# Designing an antibody Fv against a Sphingomonadaceae ferredoxin-domain protein

Target, a (2Fe-2S) ferredoxin domain-containing protein: MTTVRSDWSRTVLVCAKCSKKLGGGFGPRGKTSLAKALRKELGVKLGRKAPIGIVEVKCLKVCPRGAVTVVDSNDSRTWQIVRAGAPLETVIDALGLDRPDLNGSSQVQHDSAILEA

Starting Fv: VH: DVQLQESGPSLVKPSQTLSLTCSVTGDFTFNAARSWIRKFPGNRLEYMGYVTYDGSPDYNPSLKSRISITRDTSKNQYYLDLNSVTTEDTATYYCANRFLRYWGQGTLVTVSA VL: DIVLTQSPATLSVTPGNSVSLSCRASQSVGKALHWYQQKSHESPRLLIKYPGGQSSGIPSRFSGSGSGTDFTLSINSVETEDFGMYFCQQMYTDPPTFGGGTKLEIK

Predicted complex (target, then binder):
């Protein structure tokens, strides 16, 4: 079995089907997918050399109206529902992406009140 | 365990460029964007701008003609350059993460002849 | 830019009493309003990120409320360690802006 190393300290899965249903839903014109908007705000690129992986998956089978389902590898038991147009700071704060990676420590869980646009 | 530390000269003459360095230590693998904020005498705070991990800056429009925020990823250092300073640029300068949860200790910079 | 007006400018309080600090925005910022504490010779410390939320490690006597243009930071049973400056800050639109601050001092 062959391996490839990455620098990802964690993975954020974003539902692609949710983003398509919204026609994007984020960014200054409302036409950017959540995954792209998050990568741009954090200044991270796709690929194994990024400090985190923010990737789209086809469908997570939780299809909220007017929102995007997000799963964080550091807290996969609690899925986030992100409404279209939510400020990206709110999303980043809810996912704890503005804090140190706490692998091997208690994860800081943020409240759900920040999911509204 | 994130620590941010500002460094640079404490005294700058008018018309010169104010140059500061923010050194970052700790386990900060995904939040590489850094902001600069200054606090004037009289307690007024001003957000100056930020730079992302990939080096893309975003500046307060009030400073856009004079400011440069850059980074050196290999040194985990972030830089503020403010051109053509006047005495009204005297302030305590802070670096912080993008959304201002973690702040450095601040460094006072006096602009005086 | 969104202007944040804090009142009162100075608030004198006896420890043990409760106080409320006001922050009013010149236009709606939704819930994107945050509160910072700054004591003498220290850096700002995040107290409340969004009304109804709290940052880890912040005493429960601090709470924030409001939405739109009117926001309140409440401190129940003020302790001597709470004296200092308090700033509100919006991050709804760029550039982020801060209020002028409220000084909390011993009566």
């Amino acid at each position: 079995m062959t391996t490839v190393r990455s620098d990802w300290s964690r993975t954020v899965l974003v539902c692609a089907k949710c983003s398509k249903k919204l026609g994007g839903g984020f960014g200054p014109r409302g036409k950017t997918s959540l995954a792209k908007a998050l990568r741009k705000e954090l200044g991270v690129k796709l690929g194994r050399k990024a400090p985190i992986g923010i990737v789209e998956v086809k469908c997570l089978k939780v299809c909220p109206r007017g929102a995007v389902t997000v799963v964080d590898s550091n807290d996969s038991r609690t899925w986030q529902i992100v409404r279209a147009g939510a400020p990206l700071e709110t999303v980043i704060d809810a996912l704890g992406l503005d804090r140190p990676d706490l692998n091997g420590s208690s994860q800081v869980q943020h409240d759900s009140a920040i999911l509204e646009a | 365990d994130v620590q941010l530390q500002e460094s640079g000269p404490s005294l700058v003459k008018p018309s010169q460029t104010l140059s500061l360095t923010c050194s970052v230590t700790g386990d900060f693998t995904f939040n590489a964007a850094r902001s600069w904020i200054r606090k004037f005498p009289g307690n007024r705070l001003e957000y100056m701008g930020y730079v992302t991990y990939d080096g893309s800056p975003d500046y307060n429009p009030s400073l856009k003609s004079r400011i440069s925020i850059t980074r050196d990823t290999s040194k985990n250092q972030y830089y503020l350059d403010l051109n053509s300073v006047t005495t009204e640029d005297t302030a305590t300068y802070y670096c912080a993460n993008r959304f201002l949860r973690y702040w450095g200790q601040g460094t006072l910079v006096t602009v005086s002849a | 830019d969104i202007v944040l007006t804090q009142s009162p400018a100075t608030l004198s309080v006896t420890p043990g009493n409760s106080v409320s600090l006001s922050c009013r925005a010149s236009q709606s910022v939704g819930k994107a309003l945050h509160w910072y504490q700054q004591k003498s010779h220290e850096s700002p410390r995040l107290l409340i990120k969004y009304p109804g939320g709290q940052s880890s490690g912040i005493p429960s006597r601090f709470s924030g409320s409001g939405s739109g243009t009117d926001f309140t930071l409440s401190i129940n049973s003020v302790e001597t360690e709470d004296f200092g400056m308090y700033f509100c800050q919006q991050m709804y639109t760029d550039p982020p802006t801060f209020g002028g601050g409220t000084k909390l001092e011993i009566k």

The site includes a helix end and loop around target Glu41 to Gly43, nearby Pro51 and Ile52, a helix bearing Glu89 and Asp93, and a loop from Leu97 to Pro100. Binder residues carry H: or L: for the heavy or light chain, and unprefixed residues are the target's. Numbering is sequential along each chain, not by an antibody scheme.

Every structure and outcome here is computed, and none is measured. Each mutant is built from and compared with the parent sequence, the best design so far.

## CDR-H3 and the surrounding loops

Is H:T52S/H:F99Y/H:R101H/L:Y50N likely to strengthen binding?

Result: No, it probably weakens it greatly. In the parent, H:Thr52 lies against Gly43, H:Phe99 against Glu41, Glu89 and Ile92, H:Arg101 pairs with Asp93 and Asp98, and L:Tyr50 hydrogen-bonds to Thr90. The mutant cannot be placed reliably on the target, and no single mutation can be blamed.

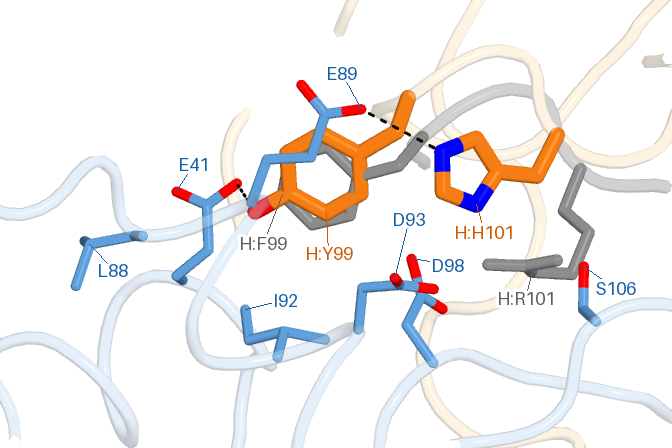
H:F99Y and H:R101H near Glu41, Glu89, Asp93 and Asp98, with old side chains gray, new ones orange and target residues blue. Here and below, any dashes link polar atoms that lie close in one sampled model; the text counts only contacts that most of the models share.

What is the net effect on binding of H:F99Y alone?

Result: A predicted net gain. The CDR-H3 ring still rests on Glu89 and Ile92, and its new hydroxyl hydrogen-bonds to Glu41. Tyrosine seems to suit a spot where a nonpolar surface borders a carboxylate. H:Tyr53 also gains a backbone hydrogen bond with Leu42 and contact with Val44. This mutant becomes the parent.

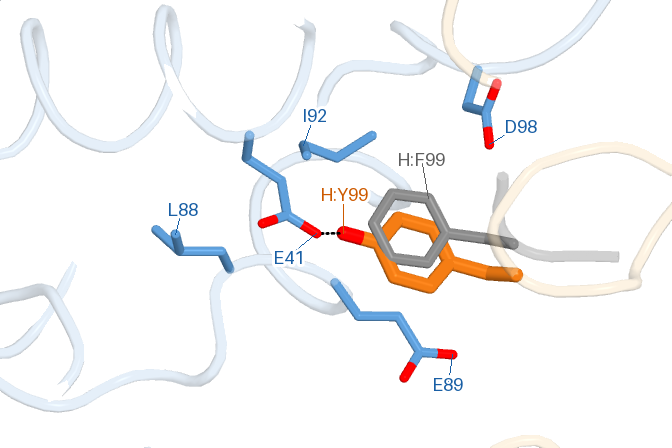
H:F99Y beside Glu41, Glu89 and Ile92.

True or false: H:F28S/H:T52A would cost the binder some of its binding.

Result: True, a large loss is predicted. Serine removes the CDR-H1 ring that lies on Pro100, while alanine trims a CDR-H2 threonine that only grazes Glu41 to Gly43. No dependable pose emerges, so the two effects cannot be separated.

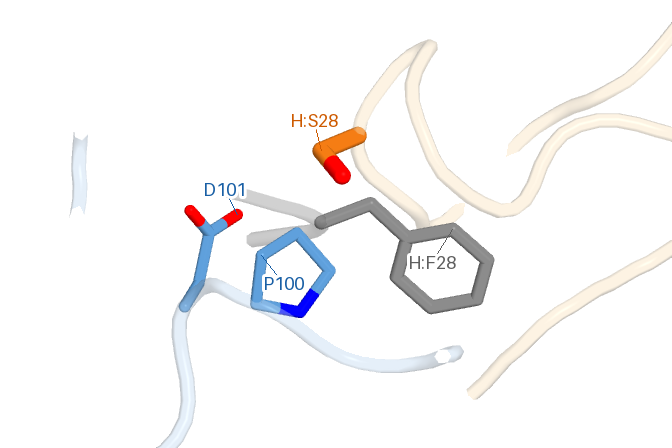
H:F28S beside Pro100 and Asp101.

Is H:R34K/H:D54E/H:R98K/H:Y99H a stronger binder than the parent?

Result: No, it is predicted to be far weaker, with no settled pose. In the parent, H:Arg34 pairs with Asp98, H:Arg98 and H:Tyr99 both engage Glu41, and H:Asp54 bonds to Gly43 through its backbone. The swaps look mild, but they change reach and hydrogen-bond geometry, which may matter even when charge is preserved.

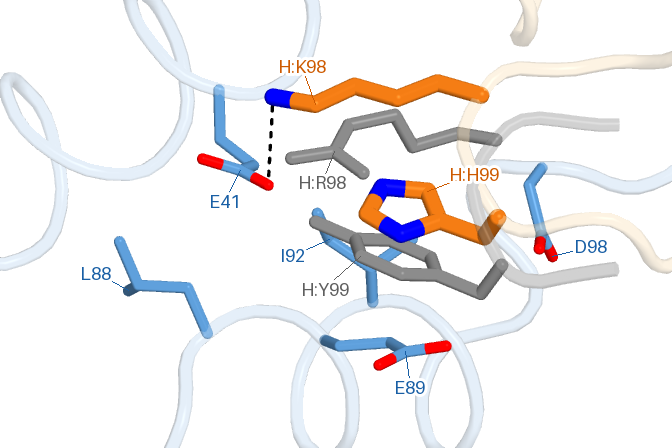
H:Y99H and H:R98K near Glu41, Glu89 and Ile92.

Is L:K49N a good idea or a bad idea for binding?

Result: A bad idea, as predicted binding drops sharply and the pose becomes uncertain. L:Lys49, a framework residue just before CDR-L2, forms a salt bridge with Asp93. Asparagine is shorter and neutral, so this lone mutation suggests that the acidic helix needs a positive charge here.

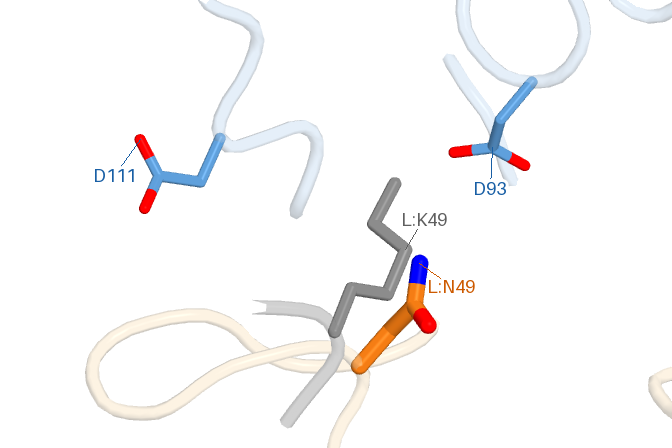
L:K49N near Asp93 and Asp111.

## The Leu42 patch and the acidic face

Suppose H:N31I/H:A32L/H:T52K/L:M91S were present. Would the Fv become a poorer binder?

Result: No, the prediction is a better one. The pose shifts, and H:Leu32 reaches Leu42 where alanine had touched Asp98. H:Lys52 hydrogen-bonds to the Lys40 backbone and lies along Glu41 to Gly43, which threonine only brushed. In CDR-L3, L:Ser91 turns a faint contact with Glu89 into a hydrogen bond, while H:Ile31 merely skims Asp98.

L:Lys49 also gains a salt bridge with Glu89, although H:Phe28 leaves Pro100. Better packing and polar pairing plausibly share the credit, and all four mutations enter the parent.

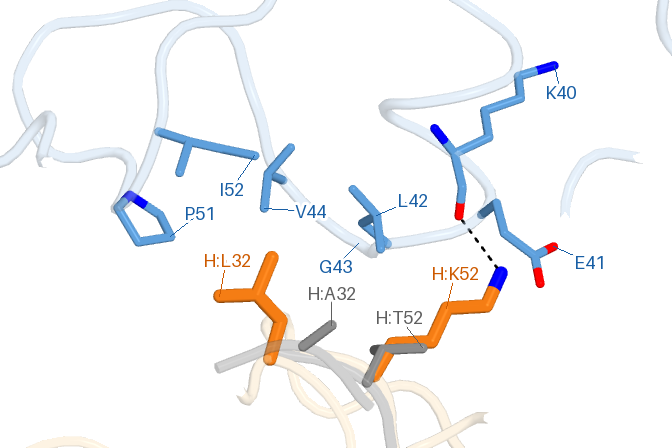
H:T52K and H:A32L near Lys40, Glu41, Leu42 and Gly43.

Is H:T29H/H:N97D/H:R101I/L:Q54Y likely to strengthen binding?

Result: No, it is expected to weaken it greatly. H:Asn97 hydrogen-bonds to Asp98, whereas aspartate sets one negative charge beside another, a plausible penalty. H:Ile101 gives up the salt bridge with Asp93, and H:His29 and L:Tyr54 make only glancing contacts. The pose moves, and H:Lys52 slips off Glu41 and Leu42.

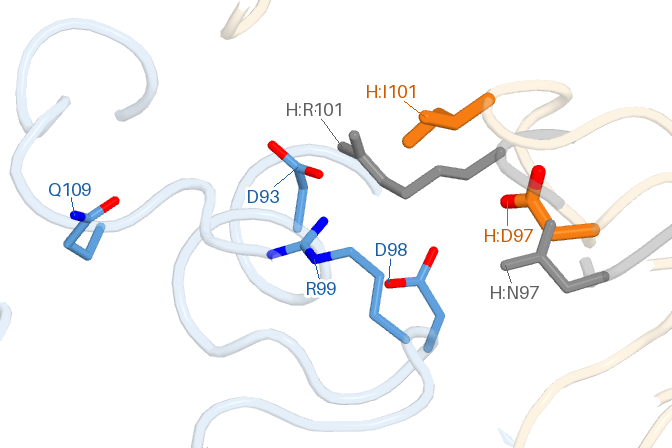
H:R101I and H:N97D near Asp93, Asp98 and Arg99.

What is the net effect on binding of H:D27G/H:Y99K/L:Y50G/L:S91N?

Result: A large predicted loss, with no trustworthy pose. H:Asp27 is peripheral, but the other mutations remove the H:Tyr99 ring from Glu89 and Ile92, strip L:Tyr50 from Thr90 and replace the serine bonded to Glu89. Losing two rings may outweigh anything a new lysine offers this acidic surface.

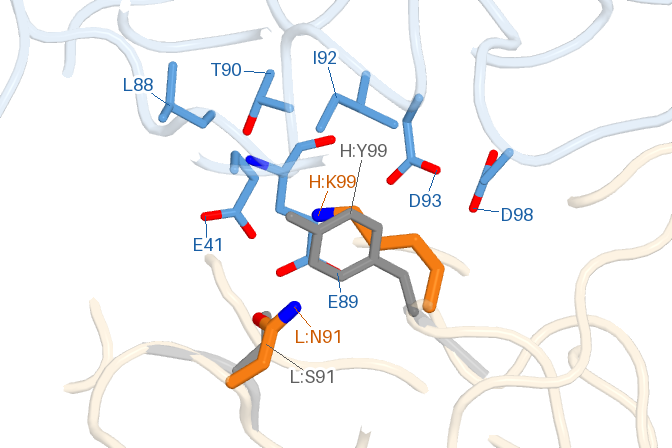
H:Y99K and L:S91N near Glu41, Glu89 and Ile92, with the mutant laid onto the parent's pose.

True or false: H:Y102G would cost the binder some of its binding.

Result: True, and the computed loss is large. H:Tyr102, at the end of CDR-H3, lies on Arg99 and Pro100, while glycine makes no lasting contact. L:Lys49 also loses Asp93, although H:Arg101 picks up Glu89. Because the changes spread, the ring may support the loop's shape as well as touching the target.

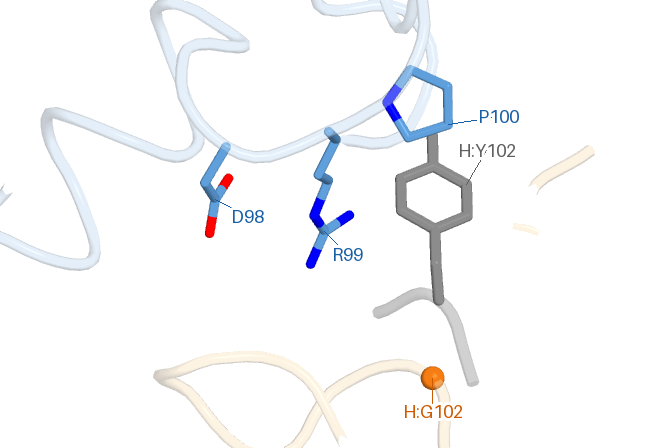
H:Y102G beside Asp98, Arg99 and Pro100.

Is H:L32P/L:S91V a stronger binder than the parent?

Result: No, it is modelled as weaker. In a shifted pose, H:Pro32 sits on Leu97 and Asp98 instead of Leu42. L:Val91 has no hydroxyl for Glu89, although L:His34 now bonds to that glutamate. Either the lost leucine packing or the lost serine bond could account for the decline.

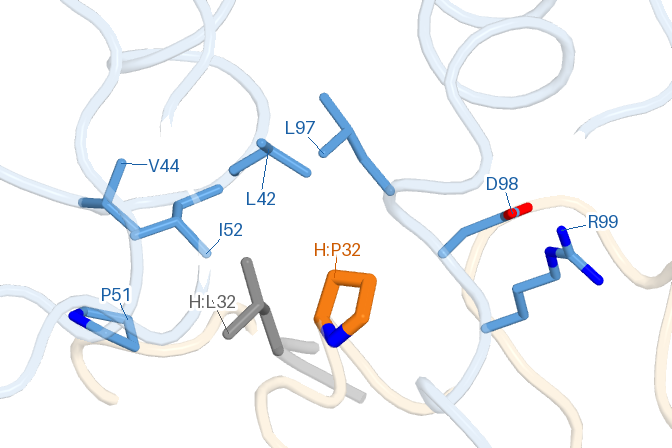
H:L32P among Leu42, Ile52, Leu97 and Asp98.

Is H:A33V/L:A32L a good idea or a bad idea for binding?

Result: A good idea, as predicted affinity rises greatly. Neither alanine, one in each chain's first CDR, has a steady target contact. H:Val33 now meets Leu42, and L:Leu32 meets Pro87. As the pose adjusts, H:Leu32 adds Ile52 and H:Phe30 adds Arg99 and Pro100, while H:Val2, H:Asn97 and H:Tyr102 each lose a contact. Filling gaps beside nonpolar residues is the likely benefit, though neither mutation is tested alone. Both join the parent.

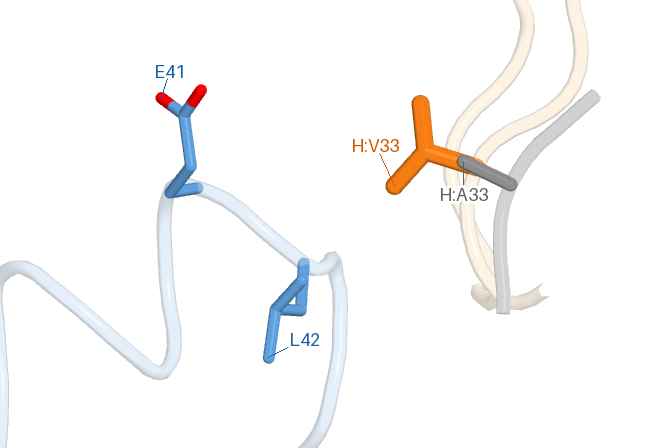
H:A33V beside Glu41 and Leu42.

## CDR-H2, the Pro100 loop and the light-chain edge

Suppose H:Y53N/H:Y102R were present. Would the Fv become a poorer binder?

Result: Yes, a much poorer one by prediction, without a reliable pose. H:Tyr53 covers Val44 and Pro51 while its backbone bonds to Leu42. Asparagine could keep that bond but offers little nonpolar surface. Arginine replaces H:Tyr102, now only lightly touching Asp98 to Pro100, with a positive charge near Arg99. Either change could be responsible.

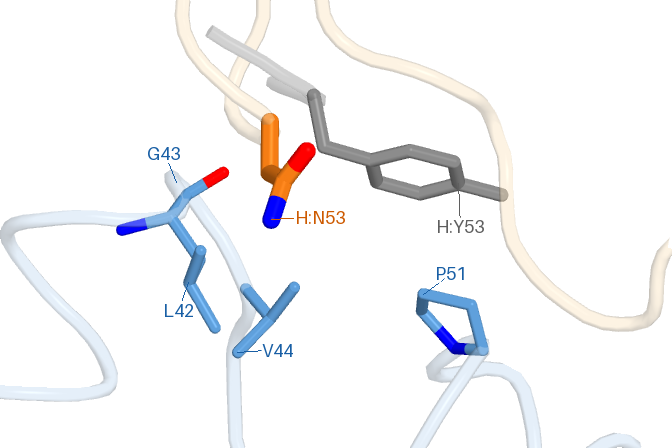
H:Y53N near Leu42, Val44 and Pro51, with the mutant laid onto the parent's pose.

Is H:N97T/H:Y102F likely to strengthen binding?

Result: No, it is probably neutral, so the parent stays. H:Thr97 gives up only a faint contact with Asp98, and H:Phe102 settles against Arg99 and Pro100. Together with the glycine and arginine mutants, this suggests that the ring at H:102 matters more than its hydroxyl.

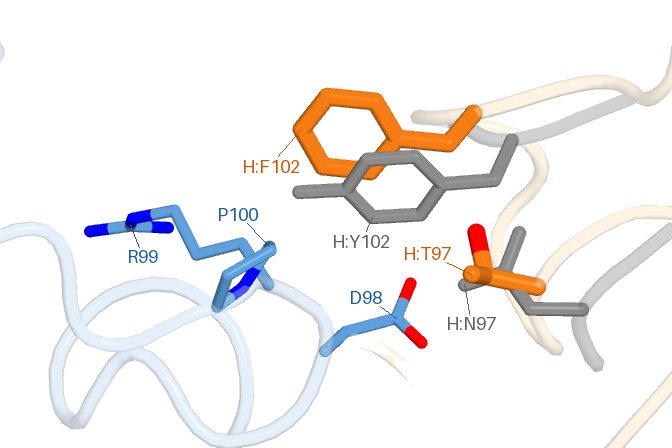
H:Y102F and H:N97T near Asp98, Arg99 and Pro100.

What is the net effect on binding of H:F30V/H:R101A?

Result: No net effect is predicted, and neither mutation is kept. Valine loosens the packing of H:Phe30 on Asp98 to Pro100, and alanine abandons the salt bridges of H:Arg101 with Asp93 and Asp98. Compensation is possible: a positive charge beside Arg99 disappears, H:Asn97 bonds to Asp98 again, and H:Val2 returns to Pro100. Not every salt bridge is indispensable.

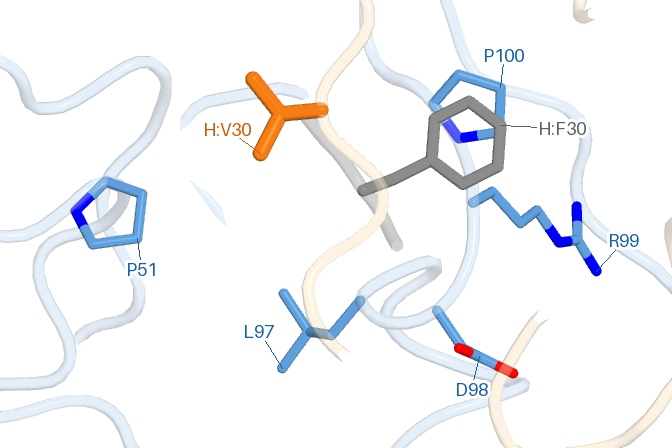
H:F30V near Pro51, Asp98, Arg99 and Pro100.

True or false: L:S56F would cost the binder some of its binding.

Result: False, predicted binding is retained, and the parent is unchanged. This CDR-L2 serine just reaches Gln107, while phenylalanine lies against Gln109. A ring on a polar residue at the rim probably buries too little nonpolar surface to help.

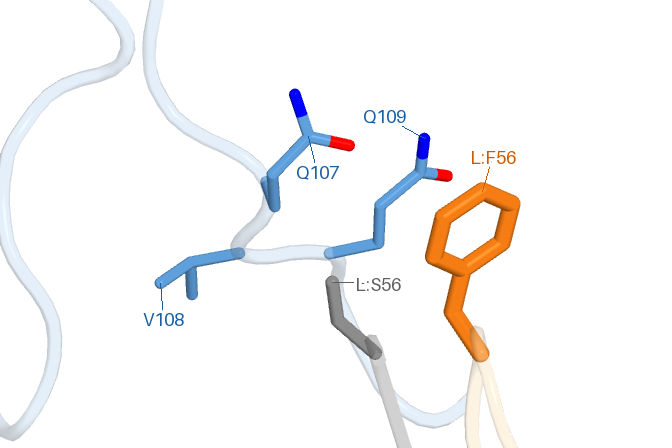
L:S56F near Gln107, Val108 and Gln109.

Is L:S55A a stronger binder than the parent?

Result: No, the two are predicted to be about equivalent, so the parent stands. Neither serine nor alanine at this CDR-L2 position holds a target contact. H:Asn97 gains a bond to Asp98 and H:Tyr102 a contact with Arg99, with no evident benefit.

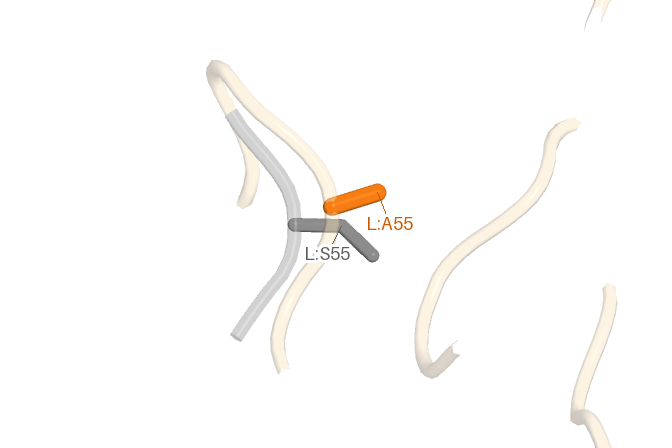
L:S55A, with no target residue close enough to be drawn.

## What the target wants

The best design carries H:N31I/H:A32L/H:A33V/H:T52K/H:F99Y/L:A32L/L:M91S. It has a confidently modelled interface and is predicted to bind far better than the starting Fv.

Final sequence: VH: DVQLQESGPSLVKPSQTLSLTCSVTGDFTFILVRSWIRKFPGNRLEYMGYVKYDGSPDYNPSLKSRISITRDTSKNQYYLDLNSVTTEDTATYYCANRYLRYWGQGTLVTVSA VL: DIVLTQSPATLSVTPGNSVSLSCRASQSVGKLLHWYQQKSHESPRLLIKYPGGQSSGIPSRFSGSGSGTDFTLSINSVETEDFGMYFCQQSYTDPPTFGGGTKLEIK

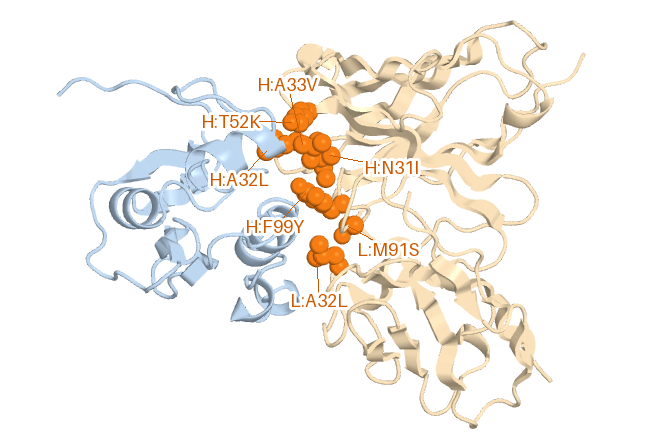
The final complex, with the target pale blue, the binder pale orange and side chains that differ from the start as orange spheres.

The predictions favor nonpolar side chains on the target's nonpolar patches: H:Leu32 and H:Val33 around Leu42, H:Tyr53 over Val44 and Pro51, and L:Leu32 on Pro87. Beside them, H:Lys52 caps the Lys40 backbone, and H:Tyr53 and H:Asp54 bond backbone to backbone with Leu42 and Gly43.

At the acidic residues, they favor positive charges and hydrogen-bond donors. H:Tyr99 and H:Arg98 meet Glu41, L:Ser91 meets Glu89, L:Tyr50 meets Asp93, and L:Lys49 lies between Glu89 and Asp93. Single mutations support tyrosine at H:99, lysine at L:49 and a substantial side chain at H:102, where either tyrosine or phenylalanine serves. The other preferences rest on combined mutations or contacts alone.

H:30 and H:101 tolerate smaller residues when changed together, and the mutations at L:55 and L:56 make little difference. The predictions argue against removing the charge at L:49 or the ring at H:102. More tentatively, they argue against an acid facing Asp98, proline at H:32, and losing the tyrosines at H:53, H:99 and L:50.